Nanobody binder design against a Gobiidae pim-2-like kinase

The target was the serine/threonine-protein kinase pim-2-like from Gobiidae.

Target sequence: MIVKVSQGNCPAMISLLDCYELPEEVILVMEWPVPSMDLYDYKEFNGGVLEEAEAKVILRQMVEASSQMHNSGVFHRDLKLKNILVETDHSYPKVRVIDFGCGCLVKEGPYNYYSGTIGKAPPEWHSSKGYSAEPTTVFHLGALLYSLLHQNSFNTLSYLWRNKGFSWRLSEKCRHFLKSCLAEDPDDRPSFEQLLRHPWLL

Starting nanobody, numbered sequentially rather than by an antibody scheme: QVQLVQSGGGLVQAGGSLRLSCAASVRGGEIVRTGWYRQAPGKQRELVADIIGPVMTIYADSGKGRFTISRDNAKNTVYLQMNRLKPEDTAVYYCHAKYRRGGVQRAWGQGTQVTVSS

All structures and binding changes described here were computed, not measured.

1. The first variant carried R100→M in the binder's CDR3, and predicted binding moved downward from that of the starting design. R100 had rested against target F45, and methionine kept that contact, but binder V104 lost its packing against target G47. A hydrophobic side chain is a natural partner for an aromatic ring, yet arginine can also lie against one, using its long stem or its flat, charged tip. Arginine may have been better at holding this part of the loop in place. The starting design remained the incumbent.

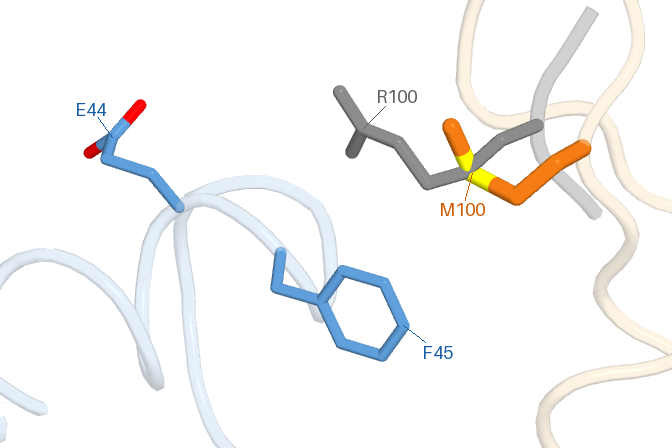
Binder R100→M beside target E44 and F45, with the old side chain in gray, the new one in orange and the target's residues in blue. The close-ups each come from a single predicted structure, whose polar contacts are dashed; the description keeps to bonds found in a majority of the models.

2. The next variant combined I58→R in CDR2 with K98→R in CDR3, and the effect on predicted affinity was severely detrimental. In the incumbent, binder I58 lay against target A53, E54 and P93, while binder K98 formed a hydrogen bond to the backbone of target N46. The variant could not be placed reliably on the target, so there were no new contacts to compare. A long, charged arginine may have fitted poorly where a compact isoleucine had sat, even with acidic E54 nearby, but the two replacements could not be judged separately. Neither was kept.

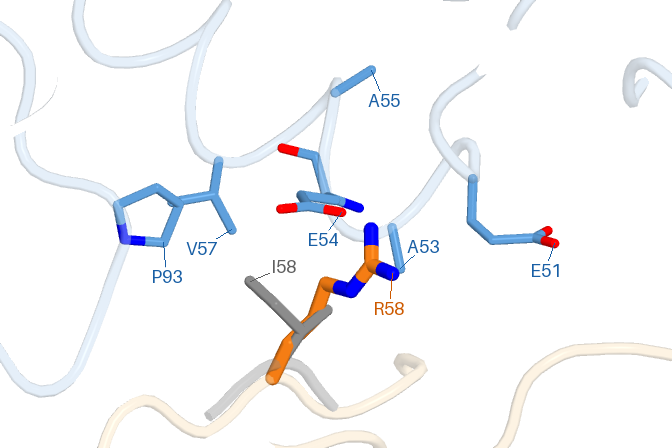
Binder I58→R near target A53, E54 and P93, with the variant laid onto the incumbent's pose.

3. With M56→L in CDR2, the nanobody was predicted to bind far less tightly than the incumbent. Binder M56 had nestled against T88, Y92 and P93 in a target loop, and with leucine there was no dependable model of the complex. Because this replacement came alone, it showed that hydrophobicity was not enough at position 56. Leucine is similar in volume to methionine but shorter and branched, so the site probably depended on methionine's reach and flexibility. M56 stayed.

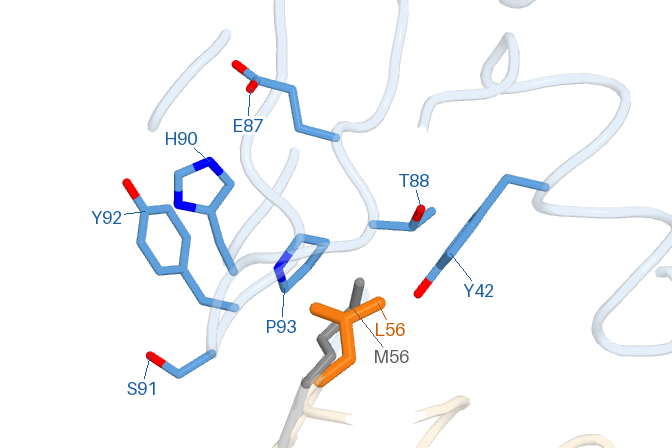
Binder M56→L among target Y42, T88, H90, Y92 and P93.

4. R100→E in the binder's CDR3 weakened modelled binding to the target. Where arginine had lain against target F45, glutamate only grazed the ring. Binder V104 again lost its contact with target G47, and binder T57 lost a hydrogen bond to the backbone of target S91. A shorter, negatively charged side chain is a poor partner for an aromatic face, and nearby target E44 may have made it less welcome still. Together with the methionine result, this suggested that length and positive charge both suited the position. The incumbent kept R100.

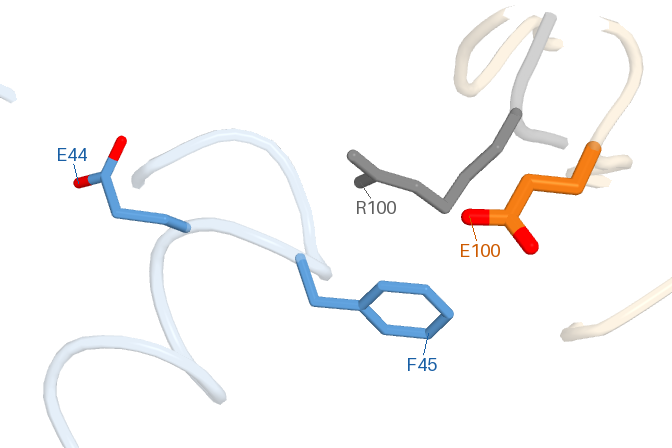
Binder R100→E beside target E44 and F45.

5. For M56→F in CDR2 together with V104→I in CDR3, binding was expected to fall sharply. The incumbent's M56 had contacted target T88, Y92 and P93, and its V104 had leaned on target G47, but the variant yielded no trustworthy binding arrangement. Given the leucine result, a rigid ring in place of flexible methionine was the likelier cause, although a contribution from I104 could not be excluded. Both replacements were dropped.

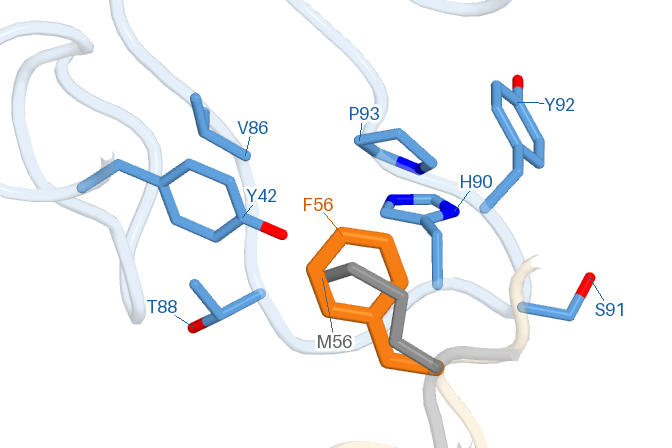
Binder M56→F among target Y42, T88, H90, Y92 and P93.

6. Pairing V55→A in CDR2 with V104→L in CDR3 sent predicted binding downward. Binder V55 had sat against target D89 and H90, whereas the smaller alanine only brushed H90 and S91. At binder position 104, leucine met target N46 instead of G47. The thinner contact at position 55 offered a plausible explanation, but the shift in CDR3 could also have mattered. The incumbent was unchanged.

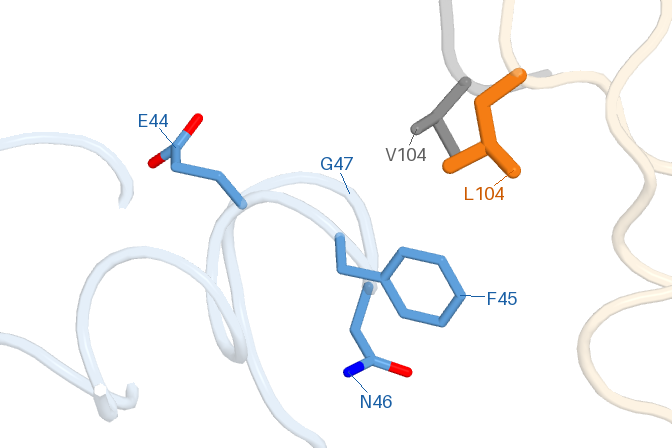
Binder V104→L beside target F45, N46 and G47.

7. E30→R in CDR1 had essentially no expected effect on affinity. Neither glutamate nor arginine made a lasting contact with the target, which probably explained why even a charge reversal was tolerated. Elsewhere, binder T57 lost a hydrogen bond to the backbone of target S91 at no evident cost, suggesting that this bond contributed little. The replacement was not carried forward.

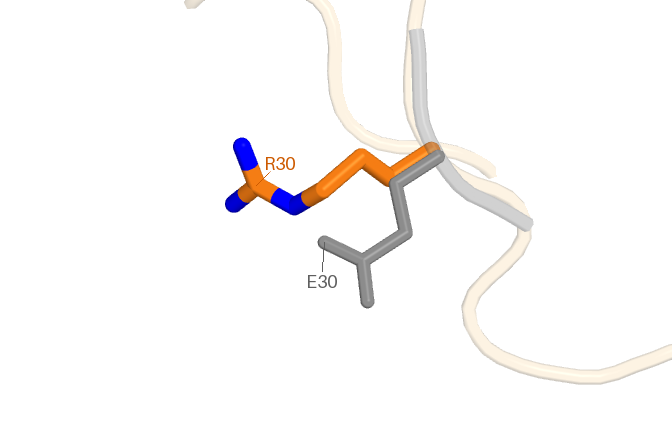
Binder E30→R, with no target residue close enough to be drawn.

8. The variant with I58→R and Y59→F, both in CDR2, was computed to bind much less tightly than the incumbent. Binder I58 had been seated against target A53, E54 and P93, while binder Y59 made only glancing contact with A53. No reliable complex emerged after the change. Both variants containing R58 had now behaved this way with different accompanying replacements, which strengthened the suspicion against arginine there without isolating it. The starting design remained the incumbent.

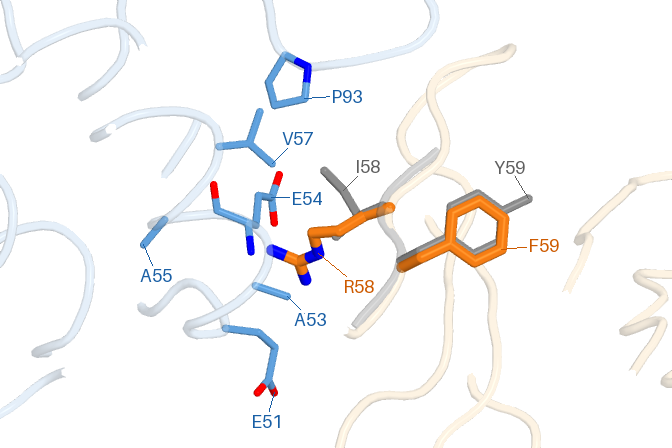
Binder I58→R and Y59→F near target A53, E54 and P93, with the variant laid onto the incumbent's pose.

9. Combining V55→K with Y59→F, both in CDR2, moved predicted binding upward. Like valine, binder K55 lay against target D89 and H90, but it added a salt bridge to D89 and a hydrogen bond to that residue's backbone. Binder F59 skimmed target A53 much as tyrosine had. The gain came although binder T57 lost a hydrogen bond to the backbone of target S91, and binder K64 now sat near the similarly charged target R60. The contacts pointed to lysine, whose stem can pack while its tip pairs with an acid, but neither replacement was tested alone. This variant became the incumbent, carrying both forward.

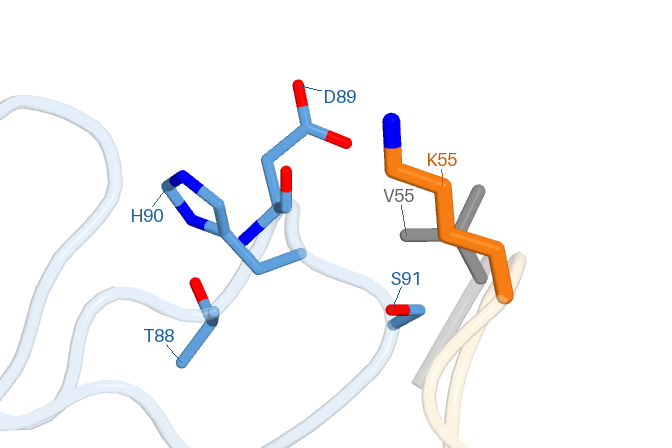
Binder V55→K beside target T88, D89, H90 and S91.

10. G29→A in the binder's CDR1 weakened predicted binding relative to the new incumbent. Neither residue touched the target consistently. The only other difference was that binder K64 no longer lay close to target R60, which should if anything have eased repulsion, so the contacts did not explain the result. Glycine may have allowed a loop shape that alanine disfavored. G29 was retained.

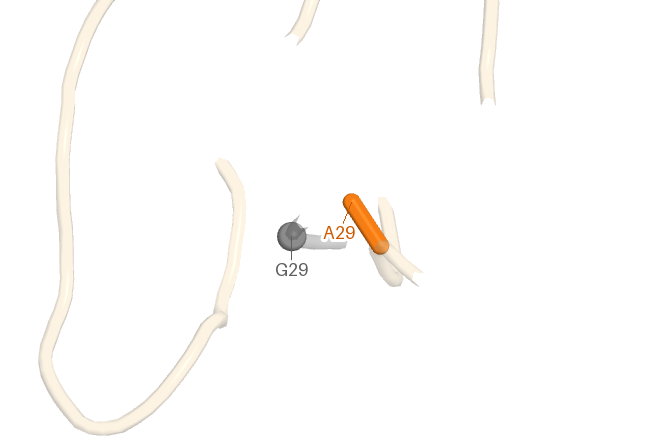
Binder G29→A, with no target residue near enough to appear.

11. For V32→M in CDR1 with M56→V in CDR2, the model expected binding to fall steeply. In the incumbent, binder V32 touched target F45, and binder M56 lay along target T88, S91, Y92 and P93. The variant could not be positioned with any certainty. Short, branched valine was unlikely to cover the surface that methionine had, consistent with the other replacements at position 56, though the role of M32 remained unresolved. Neither was adopted.

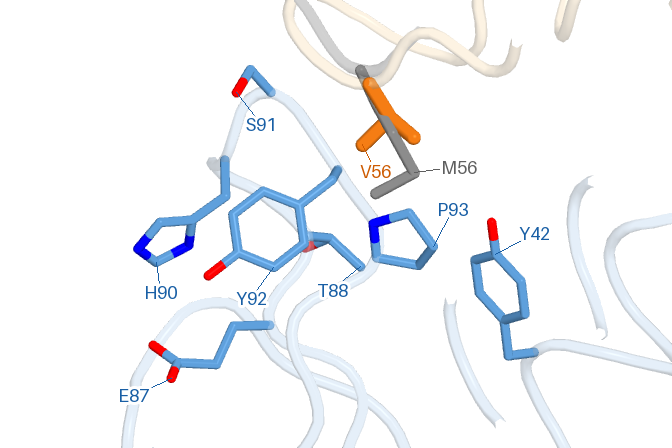
Binder M56→V near target T88, S91, Y92 and P93, with the variant laid onto the incumbent's pose.

12. With V32→I in CDR1, the modelled complex was tighter than the incumbent's. Isoleucine rested against target F45 just as valine had, and no new interaction appeared. It keeps valine's branching near the backbone and adds a carbon, so it may simply have fitted more fully against the ring. The variant became the incumbent, with I32 joining K55 and F59.

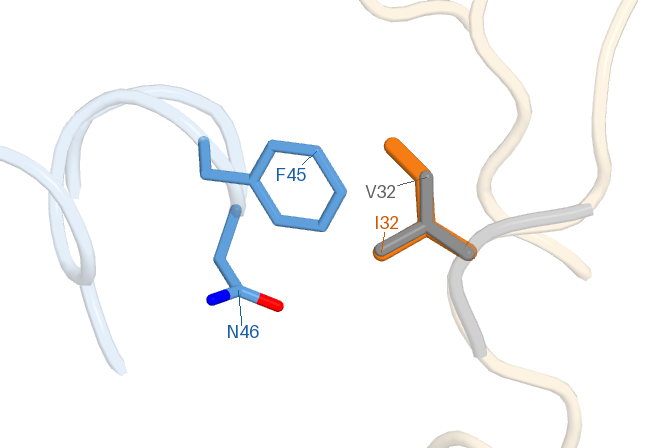
Binder V32→I beside target F45 and N46.

13. The effect of I58→L in CDR2 on computed affinity was strongly detrimental. Leucine preserved the contacts with target E54 and P93 but lost the one with A53, and binder R33 stopped packing against target N46. These were modest changes for so large a drop. Since leucine and isoleucine differ only in where they branch, the site appeared to select for shape as well as hydrophobicity, which also fitted the arginine variants. I58 stayed.

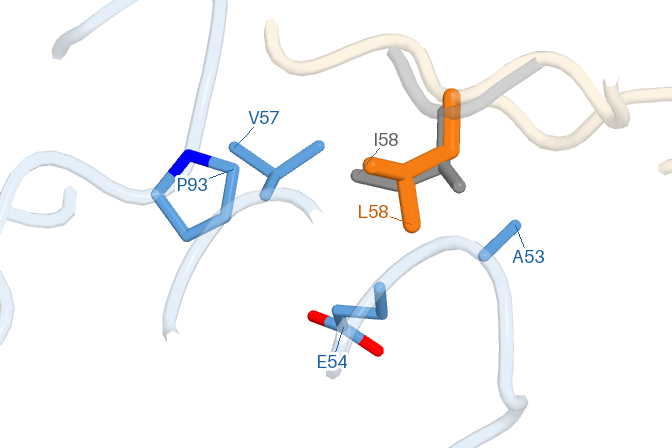
Binder I58→L among target A53, E54, V57 and P93.

14. I52→M in the binder's CDR2 strengthened predicted binding to the target. Isoleucine had made no persistent contact, whereas methionine reached target Y42 and F45. Its longer, flexible chain and polarizable sulfur suit aromatic rings, and this added packing probably accounted for the gain. Binder R33 lost its packing against target N46 here too, so that loss alone was unlikely to explain the previous variant's drop. M52 was carried into the new incumbent.

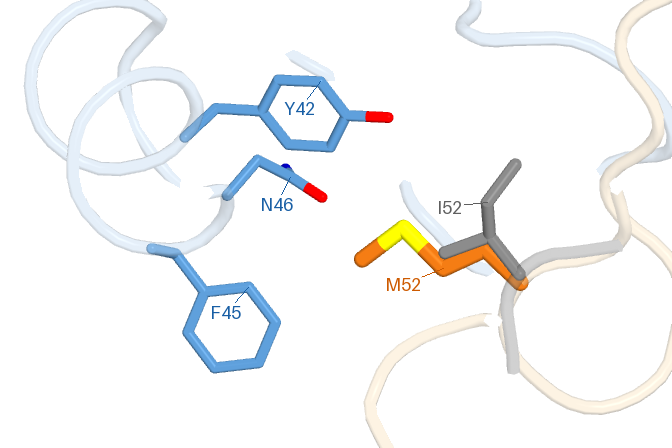
Binder I52→M beside target Y42, F45 and N46.

15. For M56→R with I58→A, both in CDR2, binding was expected to fall a long way. The incumbent's M56 had fitted against target T88, Y92 and P93, with a backbone-to-backbone hydrogen bond to target H90, and its I58 had covered target A53, E54 and P93. The variant gave no credible bound structure. Introducing a charge at one position and removing bulk at the other probably disrupted the packing around target P93, though their separate effects were unknown. The incumbent stood.

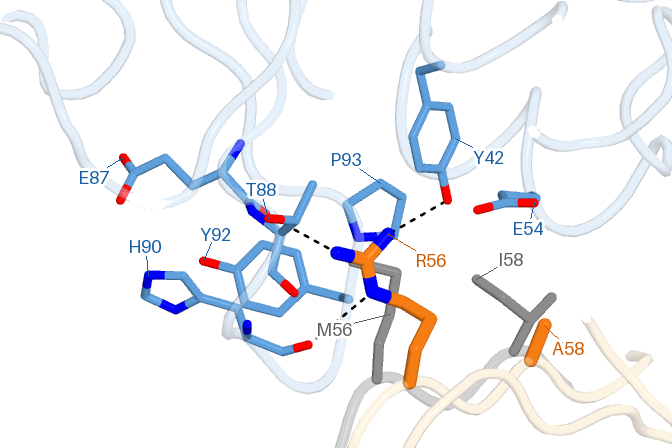
Binder M56→R and I58→A near target E54, T88, H90, Y92 and P93.

The best design overall was variant 14, which carried V32→I, I52→M, V55→K and Y59→F. Its predicted binding was far better than the starting design's, and its interface was modelled with confidence.

Final sequence: QVQLVQSGGGLVQAGGSLRLSCAASVRGGEIIRTGWYRQAPGKQRELVADIMGPKMTIFADSGKGRFTISRDNAKNTVYLQMNRLKPEDTAVYYCHAKYRRGGVQRAWGQGTQVTVSS

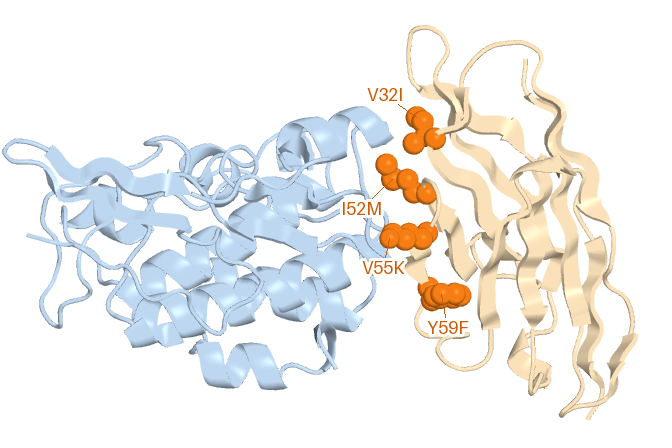
The whole final complex, with the target in pale blue, the binder in pale orange and the side chains that differ from the start as orange spheres.

Against this target, the predictions favored a CDR2 with methionine at 56 and isoleucine at 58, both meeting target P93. Every variant that altered either fared far worse, including those with a lone leucine replacement. They also favored lysine at binder position 55, opposite target D89, although its gain was seen only alongside F59. Around target F45, the preferred binder residues were isoleucine at 32, arginine at 100 and, at 52, a methionine long enough to reach target Y42 as well.

Other contacts supported the final model without being tested individually. Binder R33 formed a salt bridge with target E54 and a hydrogen bond to N46, binder K98 bonded to the N46 backbone, and binder V104 lay against N46 and G47. The backbone of binder T57 paired with that of target S91. From the framework, Y37 and L47 met target E51, Q44 met target W168, and D61 formed a salt bridge with target K56.

The predictions argued against reshaping binder positions 56 and 58, exchanging R100 for methionine or glutamate, or assuming that G29 was free to change because it made no contact. They favored keeping the packing around target P93 intact while extending nearby side chains toward the target's acidic D89 and its aromatic Y42 and F45.